Engineer: How does a binder grip a site where much of the available chemistry is backbone? On COG1872, from a Nitrospirota bacterium, the surface in question combines glycine-containing loops with nonpolar and charged helical residues.

The target sequence is: MSHRLSSSPEVDKSVIKQGAKGAHVSVIVSPRASKSEVMGVYDGALKVRITAAPVDGAANEKLIITLARFFGAPKSSISILRGEASRKKTVCIEGISAAKALEVIGG

The starting 82-residue minibinder is: SLEEAVQDFFNLAVQVYNGNNSPRRKARARRALRAVRRLPAAIRAYMEKYRTKDPEYARRAQEGYRLALRLLAEGGGEEEEQ

Here is the predicted structure of the unmutated complex.
Amino acid sequence: MSHRLSSSPEVDKSVIKQGAKGAHVSVIVSPRASKSEVMGVYDGALKVRITAAPVDGAANEKLIITLARFFGAPKSSISILRGEASRKKTVCIEGISAAKALEVIGG
Amino acid sequence: SLEEAVQDFFNLAVQVYNGNNSPRRKARARRALRAVRRLPAAIRAYMEKYRTKDPEYARRAQEGYRLALRLLAEGGGEEEEQ
């Protein structure tokens, strides 16, 4: 039996974990989109659409730029910790706590 | 800490400048500016810190700061108006 508390815009907290240097964000990339944008939380990950094809580093660079704009953080504070060649990635945003990052994702 | 407060402000200001600008987020940016606006050297140092490392971000930080100043003026916080 599932107990659903609310349909309010509560963000699935598993999308973000606190790391030593900043927030660690679970990301799923959707490439070859018409524009790069953050879509929201999907199945425990932040879904991000990216205009670049999934080959070479172009998609990863677009992802970093897109996340930097969304979080209001410098591009240099964002790195891919895991999944550099995968659609499923873990990204670190230095200088932001997990709590602050959750607030940004939730609106 | 002062560094955290300045960073919090700039994150919010740049979010708003980039179009993530709900009324609540604008209000948060205004409040964050009030917390740090007495520290102009720290604000300037933050923007200068990124000028060569991330010049696009430094530009957005400057524009975000200007936008936050306009929001503060529009919000009627008059005791420290510019």

Analyst: Glycine offers no side chain to grip, so a binder must lie close and hydrogen-bond to the main chain. Every structure and binding verdict here comes from computational modeling, not measurement. Each mutant is compared with the baseline, the best design so far.

Engineer: What does Q7R+L39S do, in the binder's first helix and a loop?

Analyst: It is predicted to diminish binding sharply. Binder Q7 rests against target G95 and hydrogen-bonds to its backbone, while L39 has no stable contact. The mutant cannot be placed reliably, and neither mutation can be blamed individually.

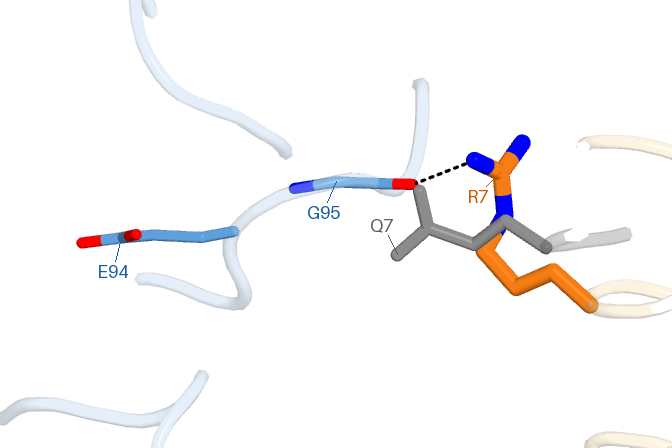
Q7R near target E94 and G95, with the old side chain gray, the new one orange and target residues blue. Here and below, any dashes link polar atoms that lie close in one sampled model; some don't hold up in repeat predictions, and the text doesn't count them.

Engineer: And N21T, in a binder loop?

Analyst: Predicted affinity falls steeply. N21 has no lasting hold on the target, yet the mutant's placement becomes uncertain. The contacts don't explain this.

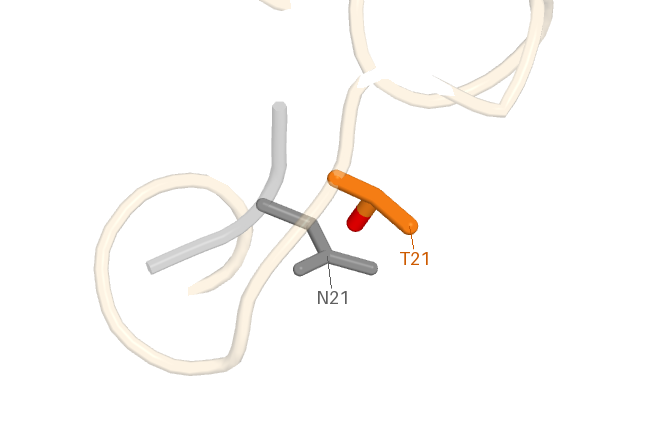
N21T, with no target residue close enough to draw.

Engineer: What about E79D, near the binder's C-terminus?

Analyst: It is predicted to be tolerated, with essentially no change. Neither acid engages the target consistently, and the baseline keeps E79.

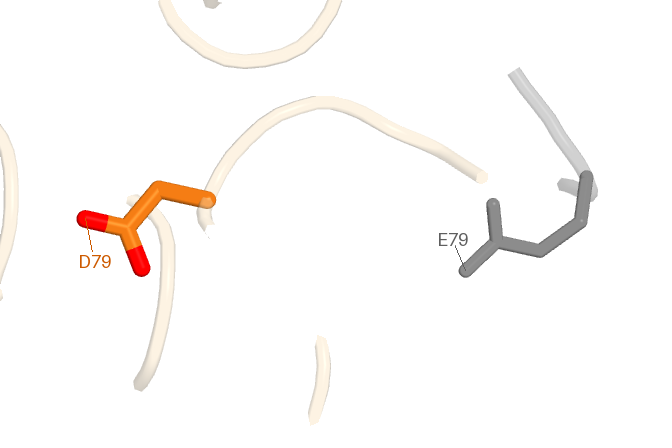
E79D, with the old binder laid onto the new pose and no target residue close enough to draw.

Engineer: How does N11Y+M47L fare, in the first and third helices?

Analyst: The pair is predicted to boost binding and becomes the baseline. Binder N11 only grazes the target, whereas Y11 lies against target G72, A73, P74, G95 and I96 and hydrogen-bonds to the E94 backbone. A broad ring with a polar tip plausibly suits these small and nonpolar residues. Neither M47 nor L47 makes stable contact, though an indirect contribution remains possible.

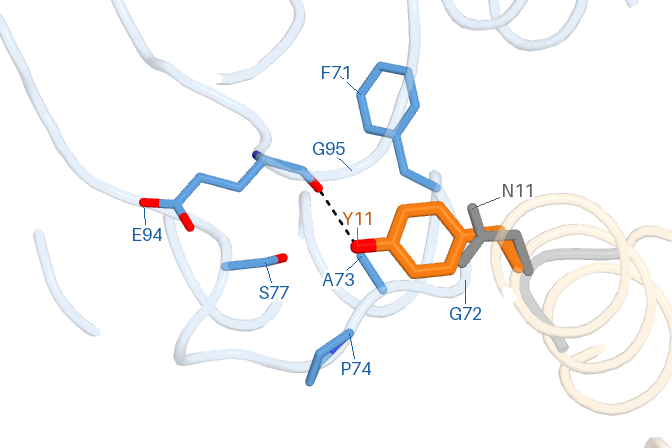
N11Y beside target F71, G72, A73, P74, S77, E94 and G95.

Engineer: What happens with F10V, next door?

Analyst: It is strongly disfavored by the calculation. Binder F10 merely brushes target G72, yet valine leaves no dependable binding arrangement. The phenyl ring may support the binder's own fold.

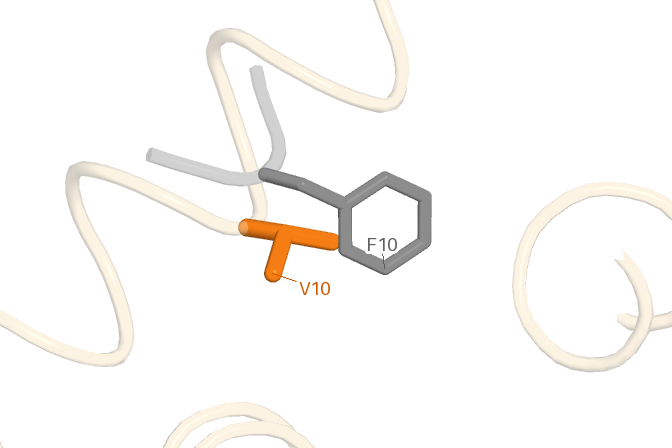
F10V, with no target residue close enough to draw.

Engineer: And Q15E+R25V, in the first and second helices?

Analyst: Predicted affinity falls. Binder Q15 nestles against target F71 and V104 and hydrogen-bonds to the F71 backbone; E15 only skims the area. V25 loses the bond from R25 to the target G107 backbone. Binder N18 gains contact with target R69, but both replacements remove hydrogen-bond donors, and either could explain the decline.

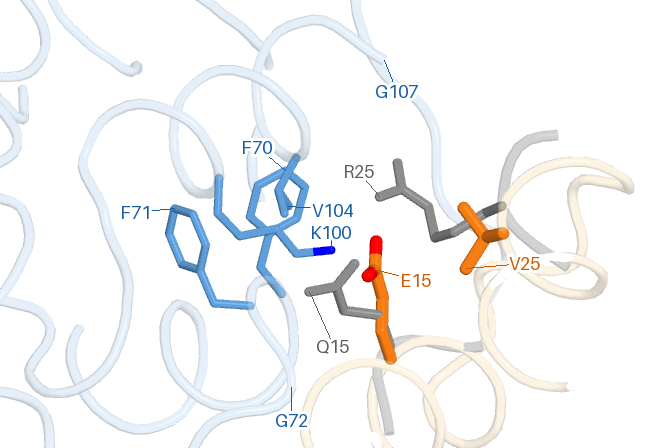
Q15E+R25V with target F70, F71, G72, K100, V104 and G107.

Engineer: What does F10Y do?

Analyst: It is predicted to be severely damaging. The light touch of F10 on target G72 gives way to an unresolved placement. Since valine also fares badly, I infer that this position needs both phenylalanine's bulk and its nonpolar tip.

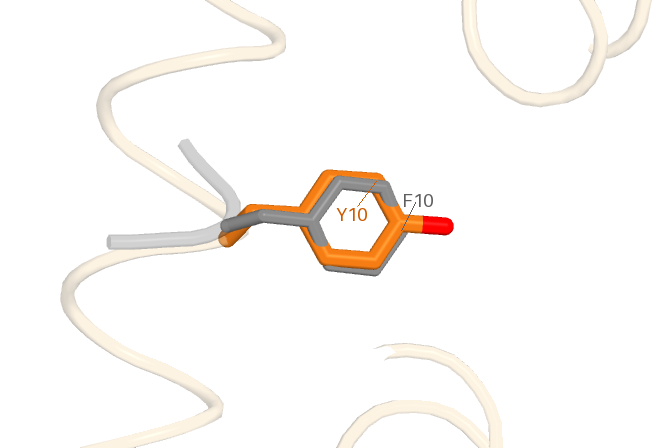
F10Y, with no target residue close enough to draw.

Engineer: How about Y11I?

Analyst: Predicted affinity falls a long way. Isoleucine keeps contact with target I96 but loses G72, A73, P74, G95 and the E94 backbone bond. This isolates Y11 as important, and suggests that hydrophobicity cannot replace its reach and hydroxyl.

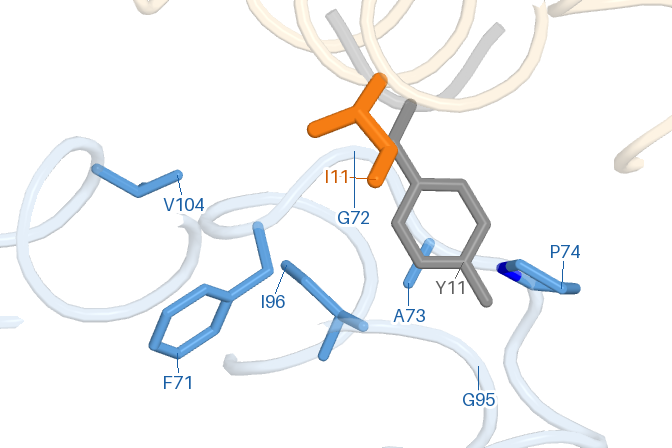
Y11I among target F71, G72, A73, P74, G95, I96 and V104.

Engineer: And Y57L, in the fourth helix?

Analyst: The calculation heavily disfavors it. Binder Y57 covers target A73 and P74 and hydrogen-bonds to the G72 backbone. The mutant has no trustworthy docking, perhaps because leucine offers neither a hydroxyl nor a flat face for the proline.

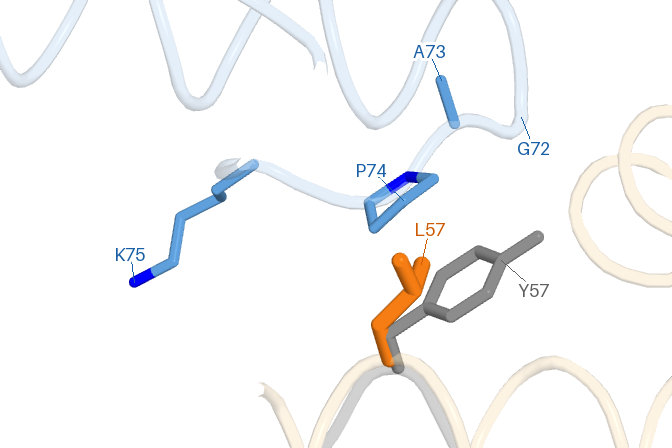
Y57L laid onto the earlier design's pose, beside target G72, A73, P74 and K75.

Engineer: What comes of Q15Y+R28K?

Analyst: Together they are predicted to diminish binding greatly. Binder Q15 bonds to the target F71 backbone, while R28, in the second helix, only grazes target E103 in this baseline. Tyrosine might crowd the glutamine's space, but the mutant's placement is uncertain and the mutations can't be separated.

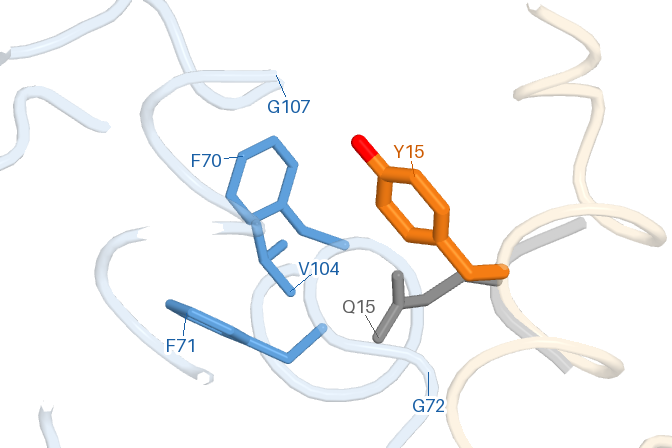
Q15Y near target F70, F71, G72, V104 and G107.

Engineer: What about V14Y, in the first helix?

Analyst: A steep fall in affinity is predicted. Binder V14 sits directly against target G72, and the mutant finds no convincing fit. Where the partners approach so closely, there is probably no room for a ring.

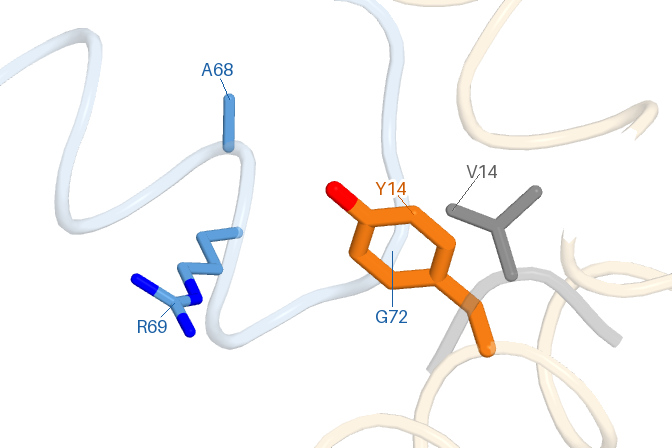
V14Y near target A68, R69 and G72.

Engineer: How does Q7N+D54Y fare?

Analyst: It is predicted to be very damaging. Binder Q7 bonds to the target G95 backbone, and binder D54, in a loop, to that of target K75. Asparagine may fall short, and tyrosine lacks the compact carboxylate. With no reliable complex, either could be responsible.

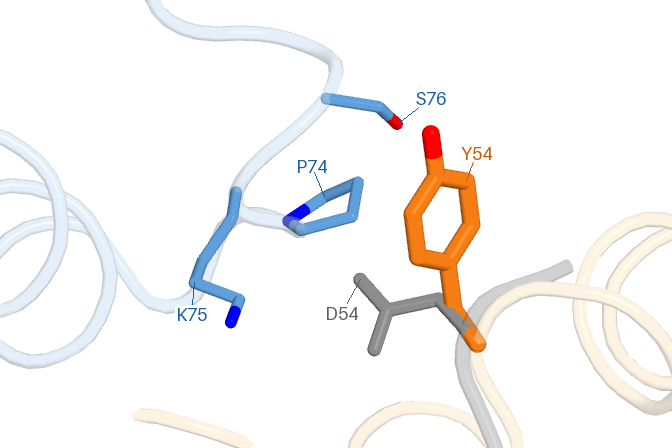
D54Y laid onto the earlier design's pose, beside target P74, K75 and S76.

Engineer: And Q7A alone?

Analyst: That is predicted to diminish binding. Alanine gives up both the hydrogen bond and the close contact with target G95, suggesting that this position needs length and a donor.

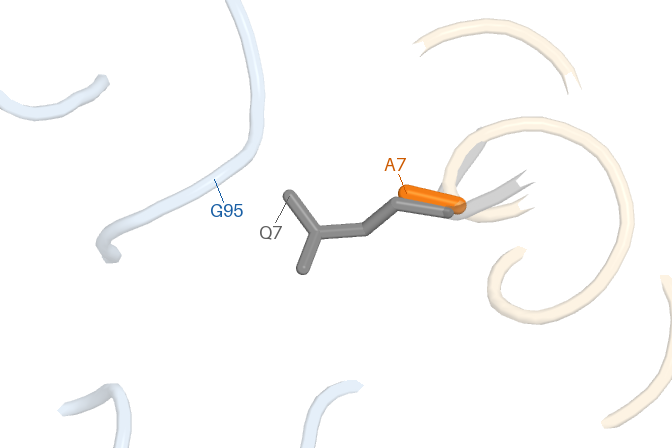
Q7A near target G95.

Engineer: What does N21T do on the current baseline?

Analyst: Here predicted affinity rises, and T21 is carried forward. Neither residue holds the target steadily, so contacts offer no explanation. The same mutation is strongly disfavored before N11Y+M47L, so its effect may depend on background or reflect uncertainty in the prediction.

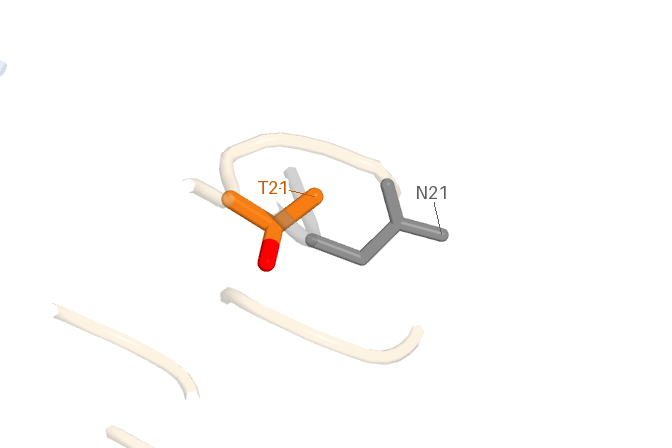
N21T, with no target residue near enough to show.

Engineer: What about E56K, in the fourth helix?

Analyst: The calculation strongly disfavors it. Binder E56 lightly touches target R69, and the mutant's position becomes unclear. Repulsion is a plausible cause, since lysine adds positive charge where binder R60 already approaches that arginine.

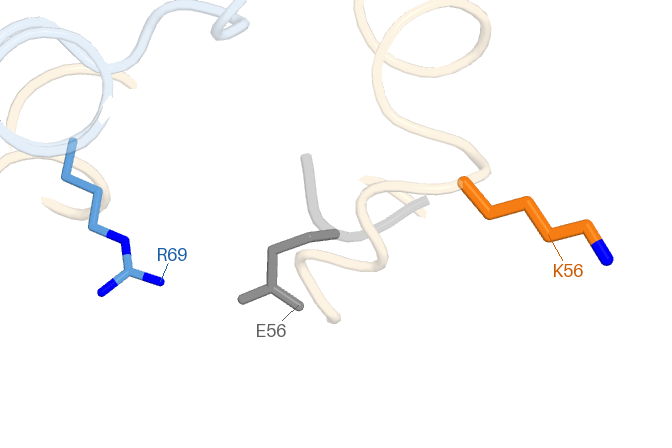
E56K laid onto the earlier design's pose, near target R69.

Engineer: And R60Q, in the same helix?

Analyst: It is predicted to be neutral, so R60 stays. Glutamine removes the like-charge pairing with target R69 and just brushes it. However, binder Q7 loses its packing against target G95, and binder N18 its bond to the R69 backbone, which may cancel any relief.

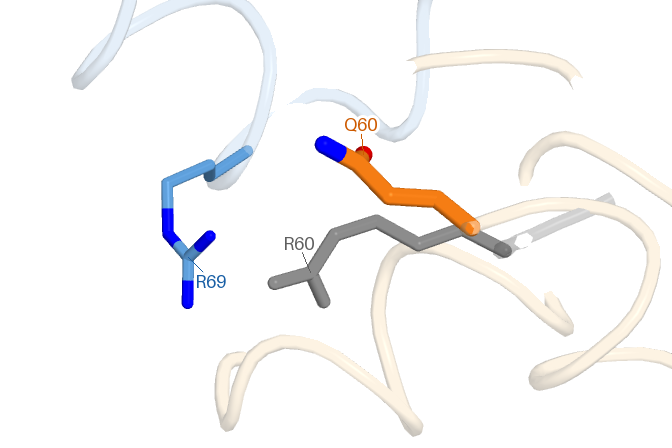
R60Q beside target R69.

Engineer: What does Q7R do by itself?

Analyst: It is predicted to be advantageous and joins the baseline. Like glutamine, arginine lies against target G95 and bonds to its backbone, while binder D8 loses packing against target K100. These contacts don't explain the gain, though a long, charged donor may suit the backbone oxygen. The earlier Q7R+L39S mutant differs in both partner mutation and background, so it doesn't convict L39S.

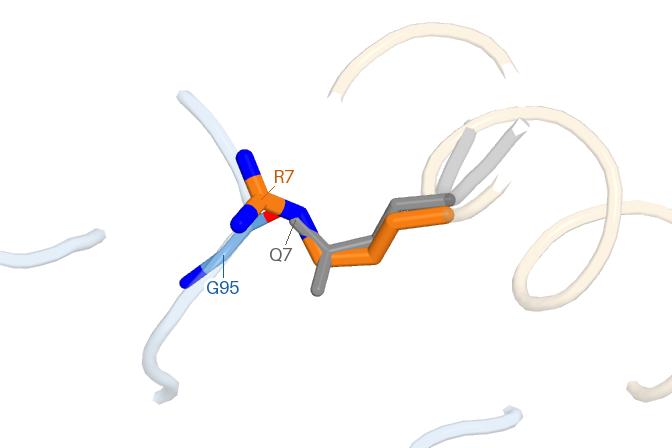
Q7R beside target G95.

Engineer: How about R7M+N18L, both in the first helix?

Analyst: Predicted affinity falls sharply. M7 still touches target G95 and L18 touches target R69, but neither side chain can hydrogen-bond to those backbones. Binder N20 also loses packing against target F70, and binder Y57 its bond to target G72. Nonpolar contact apparently cannot substitute, although each mutation's share is unknown.

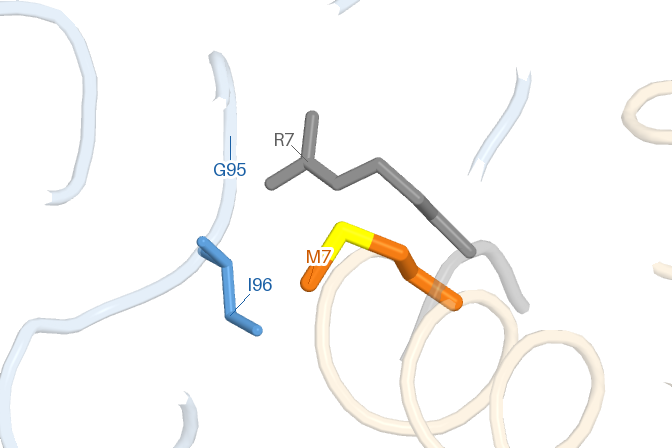
R7M near target G95 and I96.

Engineer: Which design comes out best overall?

Analyst: The one carrying Q7R+N11Y+N21T+M47L, with a confidently modeled interface and far better predicted binding than the start.

Its sequence is: SLEEAVRDFFYLAVQVYNGNTSPRRKARARRALRAVRRLPAAIRAYLEKYRTKDPEYARRAQEGYRLALRLLAEGGGEEEEQ

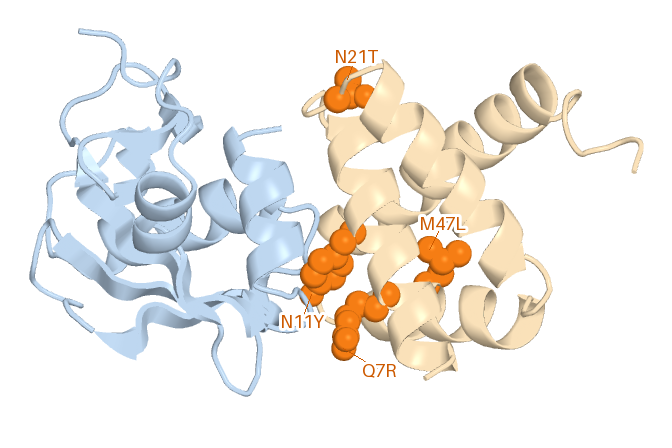
The final complex, with the target pale blue, the binder pale orange and side chains that differ from the start as orange spheres.

Engineer: So what does this target want from a binder?

Analyst: The predictions favor side chains that lie close while hydrogen-bonding to its backbone. Binder Y11 spans the target's G72–P74 loop, G95 and I96, bonding to the E94 backbone and, in the final model, S77. Binder Y57 covers A73 and P74 and bonds to G72. Around these tyrosines, the models favor a long donor at binder position 7 for target G95, compact V14 against G72, and phenylalanine at binder position 10.

Binder Q15, N18 and D54 bond to the backbones of target F71, R69 and K75, though their individual importance is not isolated. The final model also has salt bridges from binder D8 to target K100 and binder R28 to target E103. The predictions argue against swapping either tyrosine for an aliphatic residue, stripping polar tips from backbone partners, adding bulk at binder position 14, or adding positive charge near target R69.